Designing a minibinder against a DUF5655 protein

The target is a DUF5655 domain-containing protein from Pseudomonadota.

Target sequence: MTLKKNSPIPDDNHIARHIPWNKLRKDMDDNVLGVLGEAFKLKPKEKYLSATLLEYFPGTYTDQIESVVREVRKYYHVKPKSHFAIGKVEDIHTLCQEKRKLKLRIVSFPTTTKLLADGASYKNESHVSVKQLPQDDMELLEFLATDVWNYLVLNSSISP

Starting binder, our first baseline: GIENMTDEELARSRFASFLRGLKDDDPEEDREWAVENAKAILADPGDYDETELAQLRAVLARLQ

Here is the predicted structure of the unmutated complex.
Amino acid sequence: MTLKKNSPIPDDNHIARHIPWNKLRKDMDDNVLGVLGEAFKLKPKEKYLSATLLEYFPGTYTDQIESVVREVRKYYHVKPKSHFAIGKVEDIHTLCQEKRKLKLRIVSFPTTTKLLADGASYKNESHVSVKQLPQDDMELLEFLATDVWNYLVLNSSISP
Amino acid sequence: GIENMTDEELARSRFASFLRGLKDDDPEEDREWAVENAKAILADPGDYDETELAQLRAVLARLQ
Repeated sequence: MTLKKNSPIPDDNHIARHIPWNKLRKDMDDNVLGVLGEAFKLKPKEKYLSATLLEYFPGTYTDQIESVVREVRKYYHVKPKSHFAIGKVEDIHTLCQEKRKLKLRIVSFPTTTKLLADGASYKNESHVSVKQLPQDDMELLEFLATDVWNYLVLNSSISP
Repeated sequence: GIENMTDEELARSRFASFLRGLKDDDPEEDREWAVENAKAILADPGDYDETELAQLRAVLARLQ
């Protein structure tokens, strides 16, 4: 399946973002309670917020979750305690409209990267960019973390 | 005026992301979408304060 760059992701689709351990909300015993809004700030080299499209992959919702985790592992060293937060595109749009009157652009954005295994060039066709998300609006980012990006998948729970 | 906010000031604003995609290879739709967002907020500001609206006007001026 090949998606056209900058094509809109359908509202009924789901996107996943890798959440490192230090961006998870935890209690005093290190039980994961959720995601911090900080997880949705751009990293220094990110032009747009990066995510991975579940519906790019075949099968059930569970099959798609496993495929996303394995896809990200191909080019990024995902630590055992990292999580993947899954959000529905419709919920992102609804929350941003209700809280801030914003319409984000959530689009397919195939990227070229390198495989960890051998450094070979690799085209990540499931990549999604979330554009125009305000970066210093921590209140909005916390709403997104709490109300949209609240389905969490532990990396180590997905077999190699 | 508002249109004269520095790049550094705009980079720290919550609306900096509206400007980030104005490189040569980004589609015109990104700019148009940012313009529509800015206009919608300015028409009915809700909870945005005057500092935020000033930043948004400066961003809108850069987009047009």

All structures and effects on binding described here are computed predictions, not measurements.

Q: True or false: the binder swap R14->L strengthens predicted binding.

A: False; predicted binding gets weaker. The binder's loop residue R14 sits near target R100, where the positive charges should repel. Leucine removes that charge, yet the mutant cannot be placed reliably on the target, so relieving the repulsion appears insufficient.

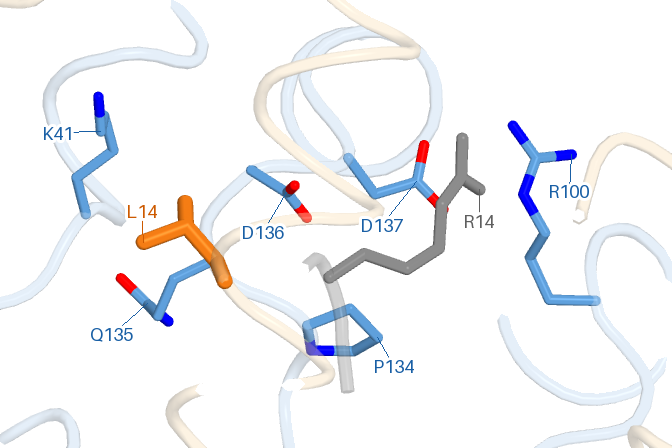
R14->L overlaid on the earlier pose near target R100, P134 and D137, with the old side chain gray, the new one orange and target residues blue. The close-ups each come from a single predicted structure, whose polar contacts are dashed; the text follows the consensus of the predictions, so the two can differ.

Q: Hypothetically, would R14->P/F18->M make this binder worse or better?

A: Far better, by prediction. Proline removes the charge near target R100 and grazes target P134. In the same binder loop, F18 rested against target L102 and Q132, which the more flexible methionine only brushes. Binder N37 gains a hydrogen bond to the backbone of target K101 and packing against K103. Neither swap can take the credit alone, and both enter the new baseline.

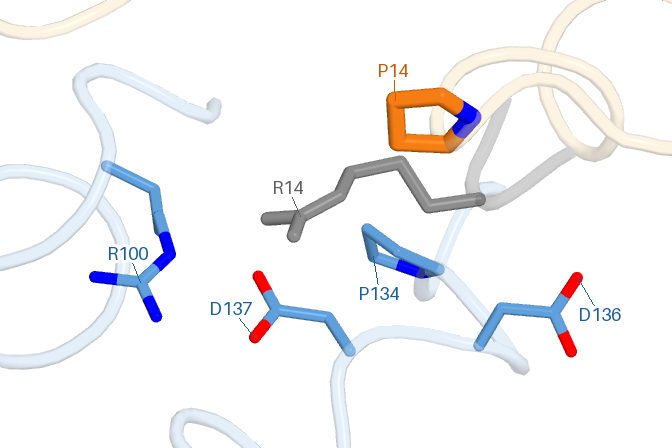
R14->P beside target R100, P134, D136 and D137.

Q: Is it correct to say that R20->T/N37->E outperforms the baseline?

A: Incorrect; it is predicted to underperform badly. Threonine gives up the binder loop's contact with target L42. In the binder's second helix, N37 hydrogen-bonded to the backbone of target K101 and K103, whereas glutamate only leans on K103, plausibly because it lacks asparagine's hydrogen-bond donor. The binder also shifts, making new contacts while its D26 loses target K47 and Y48. Either swap could be responsible.

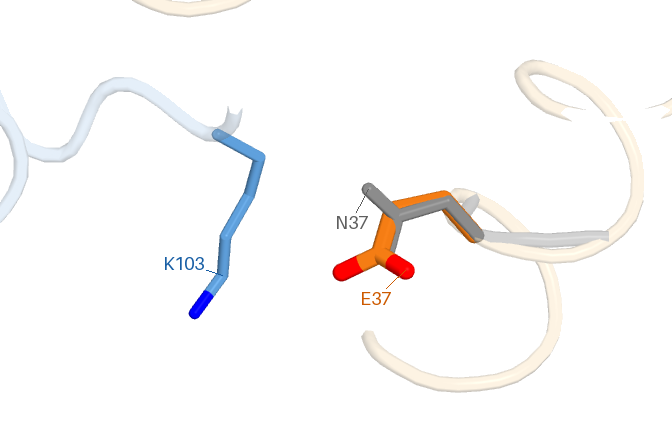
N37->E beside target K103, with the old binder overlaid on the new pose.

Q: True or false: S17->Y strengthens predicted binding.

A: False; modelled binding gets much weaker. The binder's loop residue S17 nestles against target Q132 and hydrogen-bonds to its backbone. With tyrosine, no dependable bound arrangement emerges. This baseline may not accommodate the large ring in place of a small hydrogen-bonding side chain.

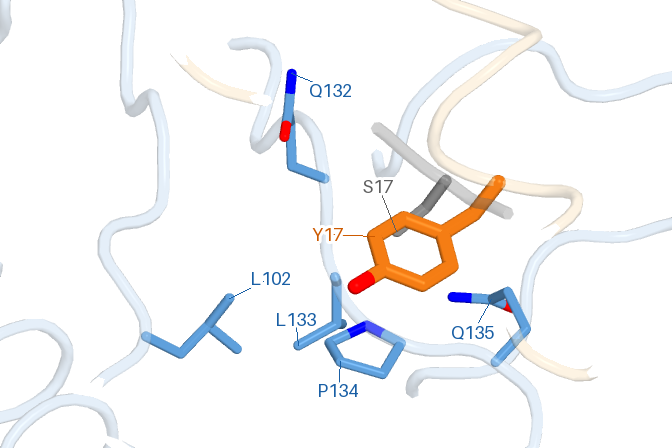
S17->Y among target L102, Q132, L133 and P134.

Q: Would D30->N be expected to make binding worse or better?

A: Far worse, the prediction says. D30, in the binder's second helix, forms salt bridges with R105 and K131 on the target's strands. Asparagine is almost the same shape but neutral, and the mutant's placement becomes uncertain. That suggests the negative charge itself matters here.

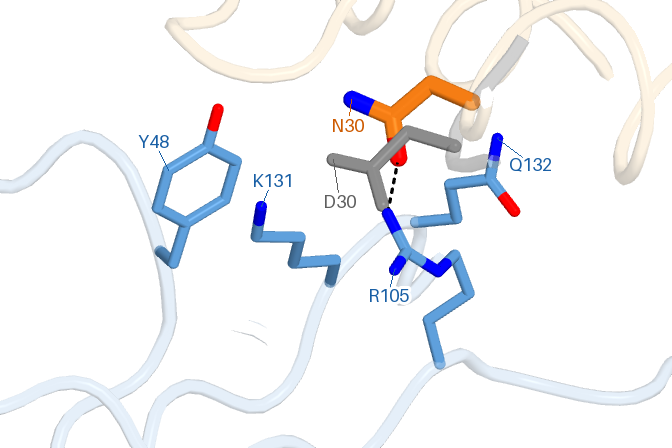
D30->N with target Y48, R105, K131 and Q132.

Q: Is it correct that S17->Y/D30->N outperforms the baseline?

A: Incorrect; its computed binding falls far short. The binder gives up both the serine that bonds to target Q132 and the charge that pairs with target R105 and K131. Neither swap rescues the other, and no convincing complex results.

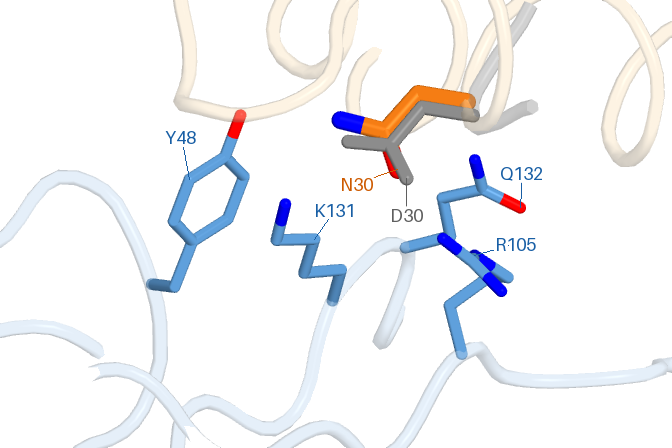
D30->N overlaid on the earlier pose, near target R105, K131 and Q132.

Q: True or false: P45->Q strengthens predicted binding.

A: False; predicted binding drops sharply, with no trustworthy fit. Binder P45 only skims target K101, so the contacts do not explain the loss. Proline's rigid backbone may help shape the loop it occupies.

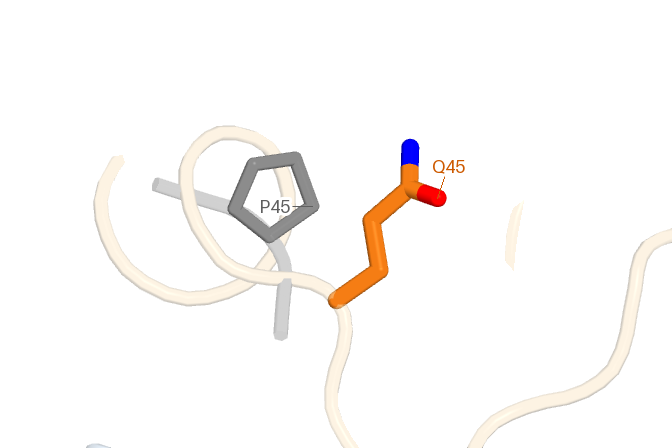
P45->Q, with no target residue close enough to be drawn.

Q: Hypothetically, would A34->K/I41->T make binding worse or better?

A: Much worse in the prediction, which leaves the binder's position unresolved. Both sites lie in its second helix, A34 lightly touching target Q132 and I41 grazing target R100, K101 and L102. Lysine adds bulk and positive charge near an already positive surface, while threonine is less hydrophobic and less suited to a helix than isoleucine. Either could hurt.

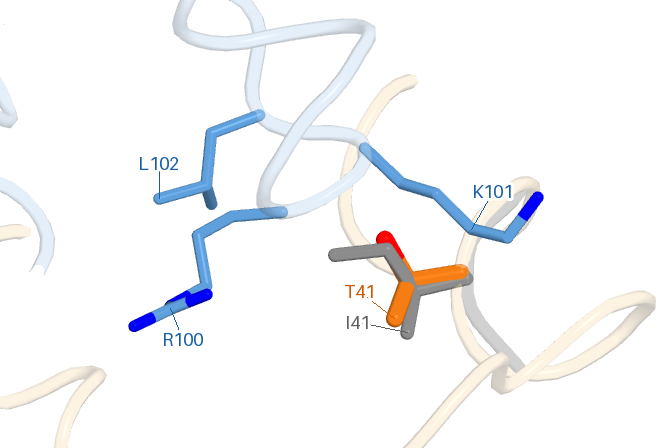
I41->T overlaid on the earlier pose, beside target R100, K101 and L102.

Q: Is it correct to say that M18->F/A34->G beats the baseline?

A: Incorrect; it is predicted to do far worse and has no reliable docking position. Phenylalanine returns to the binder loop where M18 brushes target L102 and Q132, and glycine removes the methyl group near Q132. Glycine may loosen the helix, or the ring may fit poorly, but this mutant cannot separate the two.

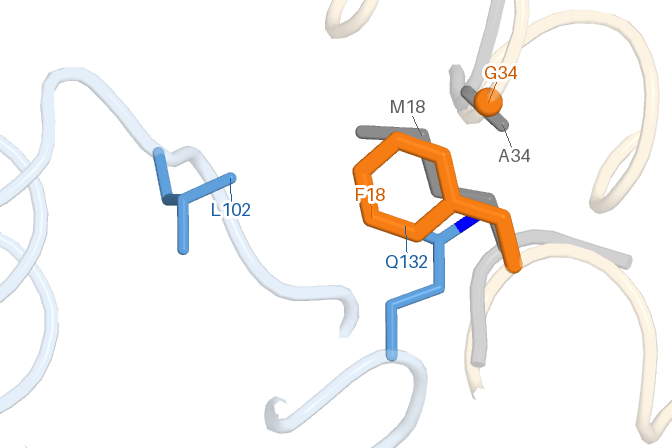
M18->F/A34->G near target L102 and Q132.

Q: True or false: P27->I strengthens predicted binding.

A: True, predicted binding improves. Both side chains sit against target N6, and the contact changes occur elsewhere. Binder D25 takes over the hydrogen bond to target Y48 from D26, which also loses its salt bridge to target K47. Binder F15 now meets target L102, and binder W33 gains a hydrogen bond to the backbone of target L104. Removing proline may let the loop settle differently. I27 joins the baseline.

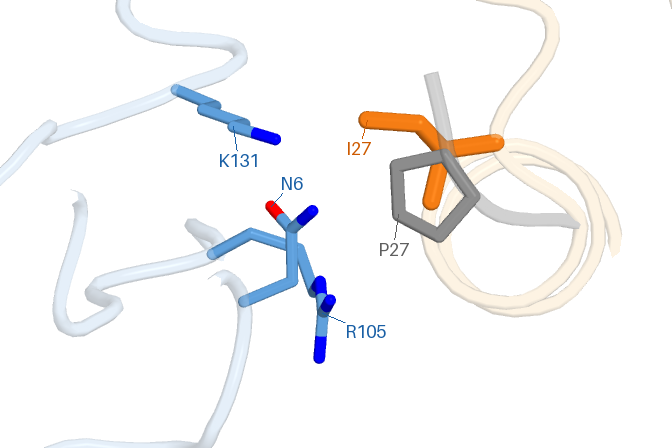
P27->I with target N6, R105 and K131.

Q: Would D24->E/D30->N be expected to make this binder worse or better?

A: Far worse, as modelled, with no clear binding mode. Glutamate keeps the charge of binder D24, a loop residue just within reach of target K47. Asparagine again removes the charge facing target R105 and K131. That swap was damaging alone, making it the likelier cause.

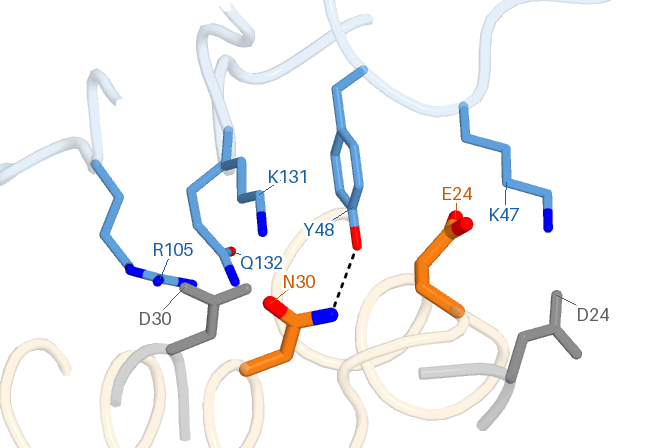
D24->E/D30->N with target K47, Y48, R105 and K131.

Q: Is it correct that R20->K/G46->D outperforms the baseline?

A: Incorrect; predicted binding is much poorer and the placement doubtful. In the binder's loops, R20 lies against target L42 and G46 skims target K101. Lysine keeps the charge but lacks arginine's broad, flat tip, and aspartate restricts a backbone that glycine leaves free. The loss might come from packing, loop shape or both.

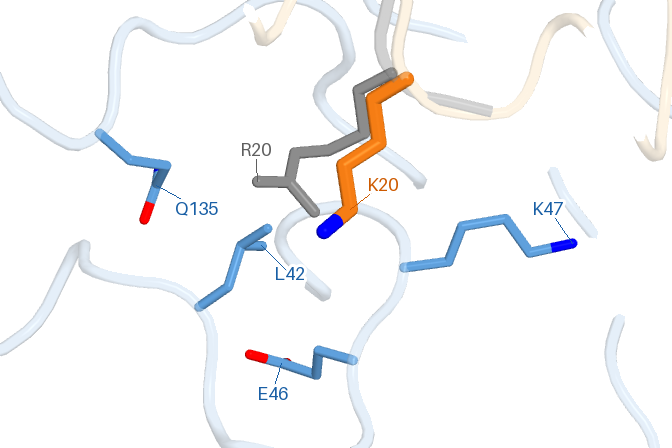
R20->K near target L42, E46, K47 and Q135.

Q: True or false: S17->M/D30->N strengthens predicted binding.

A: False; computed binding weakens greatly, and no credible complex emerges. Methionine lacks the hydroxyl with which binder S17 bonds to the backbone of target Q132. However, losing the charge opposite target R105 and K131 could explain the result by itself, so we learn little about methionine.

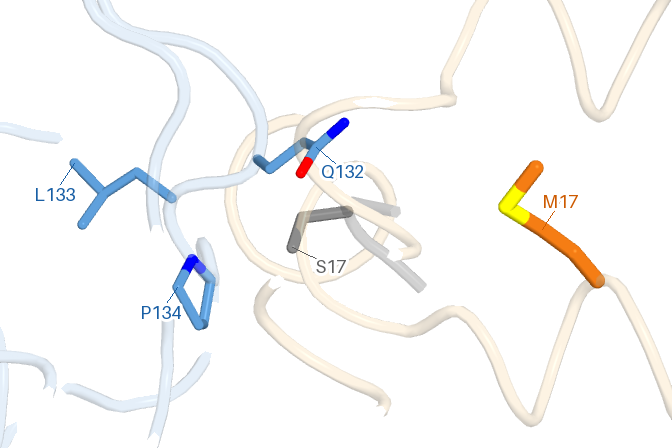
S17->M overlaid on the earlier pose, beside target Q132, L133 and P134.

Q: Hypothetically, would P14->L/I27->D make binding worse or better?

A: Far worse, by prediction. Leucine reaches target D137, and binder E29 gains a salt bridge with target R105, but the new aspartate fails to keep isoleucine's contact with target N6. The contacts that binder F15, D25 and W33 gained with I27 also vanish. This hints that position 27 supports the wider interface, though leucine may share the blame.

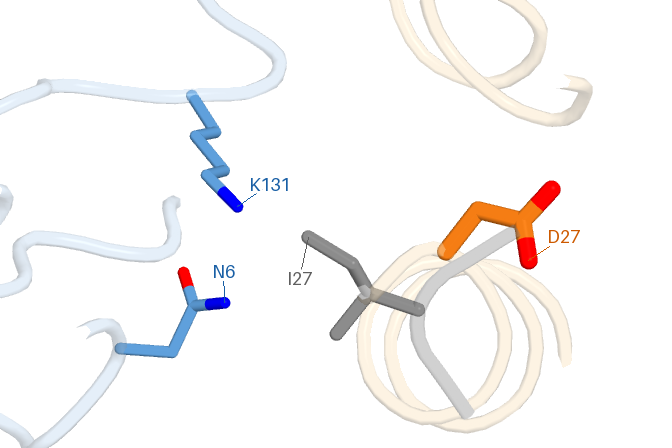
I27->D near target N6 and K131.

Q: Is it correct to say that D24->E/D25->L outperforms the baseline?

A: Incorrect; it is expected to bind far less well, and its position is uncertain. Binder D24 only brushes target K47, but its loop neighbour D25 forms a salt bridge with that lysine and a hydrogen bond with target Y48. Leucine's side chain can do neither, which probably matters more than lengthening the acid at position 24.

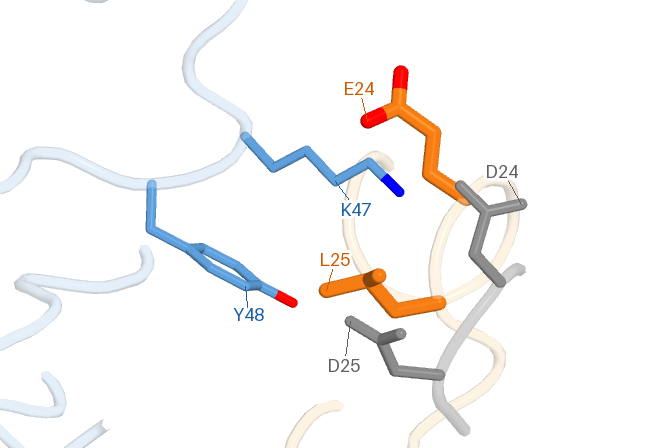
D24->E/D25->L beside target K47 and Y48.

Q: True or false: W33->V strengthens predicted binding.

A: False; predicted binding gets weaker. From the binder's second helix, W33 lies across target K103, L104 and R105 and hydrogen-bonds to the backbone of K103 and L104. The smaller valine still touches K103 and R105 but has no side-chain donor. Binder F15 also loses target L102, while binder N37 and I41 lose their respective hydrogen bond and packing with target K101.

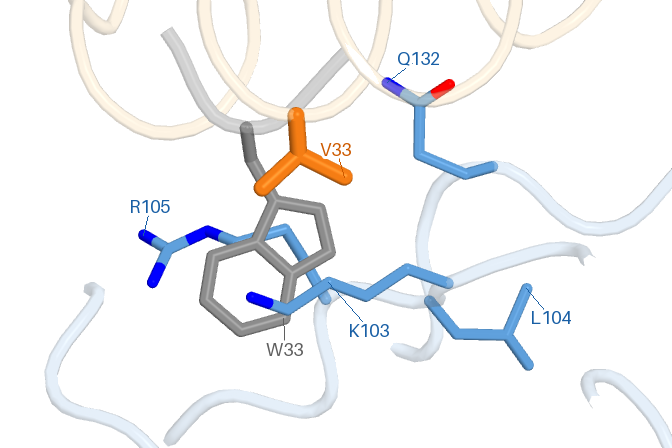
W33->V with target K103, L104, R105 and Q132.

Q: Would I41->A be expected to make binding worse or better?

A: Much worse, as computed, with no well-defined fit. In this baseline, binder I41 presses against target K101. Alanine suits a helix but has little reach, suggesting that this position needs hydrophobic bulk, perhaps to meet the lysine's hydrocarbon stem.

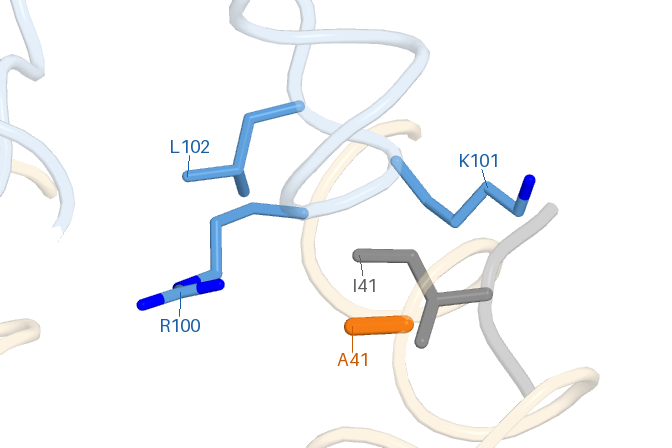
I41->A beside target R100, K101 and L102.

Q: Is it correct that D24->T/I41->Q beats the baseline?

A: Incorrect; it trails far behind in predicted binding and cannot be positioned with confidence. Threonine removes a negative charge near target K47, and glutamine puts a polar group where isoleucine met target K101. This fits a need for hydrophobic packing at binder position 41, although either swap may contribute.

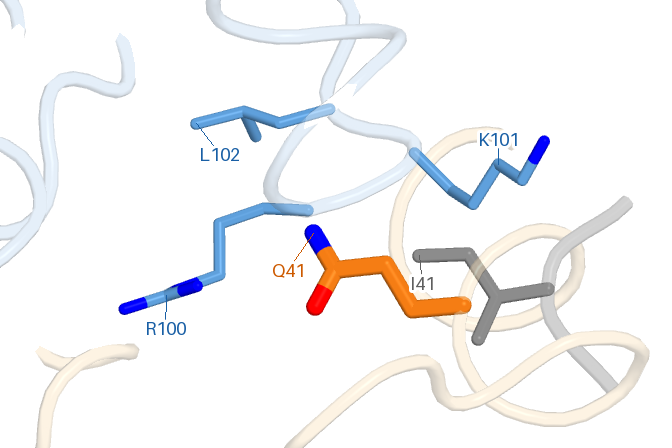
I41->Q beside target R100, K101 and L102.

Q: True or false: S17->Y/W33->V strengthens predicted binding.

A: True, predicted binding improves, and both swaps are kept. Where binder S17 engaged only target Q132, tyrosine spreads across Q132, L133 and P134 and bonds to Q132 through its own backbone. Valine again touches target K103 and R105 without tryptophan's hydrogen bonds. Binder M18 gains a backbone hydrogen bond to target Q132 as binder D30 loses its own, and binder E29 and E36 settle against target R105 and K103, respectively. Binder F15 loses target L102, and binder N37 its bond to target K101.

Each swap was predicted to hurt alone. Valine was tested on this same baseline, so tyrosine evidently helps once valine is present, perhaps because the smaller residue lets the binder adjust around the ring. Tyrosine's solo test came before P27->I, however, so I27 may matter too.

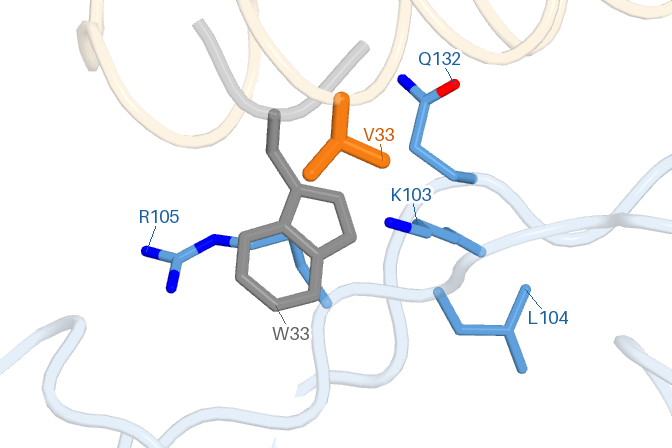
W33->V beside target K103, L104, R105 and Q132.

The best design overall carries R14->P/S17->Y/F18->M/P27->I/W33->V. It is predicted to bind far better than the start, with a confidently modelled interface.

Final sequence: GIENMTDEELARSPFAYMLRGLKDDDIEEDREVAVENAKAILADPGDYDETELAQLRAVLARLQ

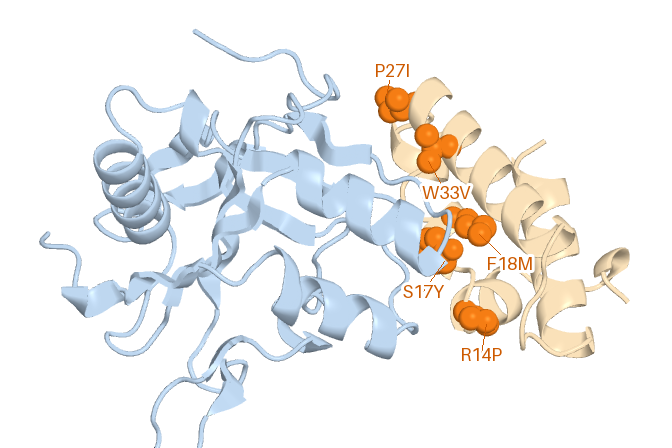
The whole final complex, with the target pale blue, the binder pale orange and side chains that differ from the start as orange spheres.

For this target, the predictions favor acidic side chains facing its lysines and arginines. The clearest case is binder D30, paired with target R105 and K131. Binder D24 and D25 pair with target K47, D25 also bonds to target Y48, and binder E36 pairs with target K103. Binder N37 adds a hydrogen bond to that lysine's backbone, a role that seems to suit an amide.

Around these polar contacts, the predictions favor hydrophobic bulk at binder positions 27 and 41, near target N6 and K101, and arginine at 20 against target L42 and K47. They favor P14 with M18, and the aromatic Y17 along target Q132 to P134 when V33 and I27 accompany it. They argue against neutralizing binder D30, trimming I41, exchanging P45 for glutamine or shrinking W33 on its own, and, less directly, against giving up the polar contacts of D25 and N37.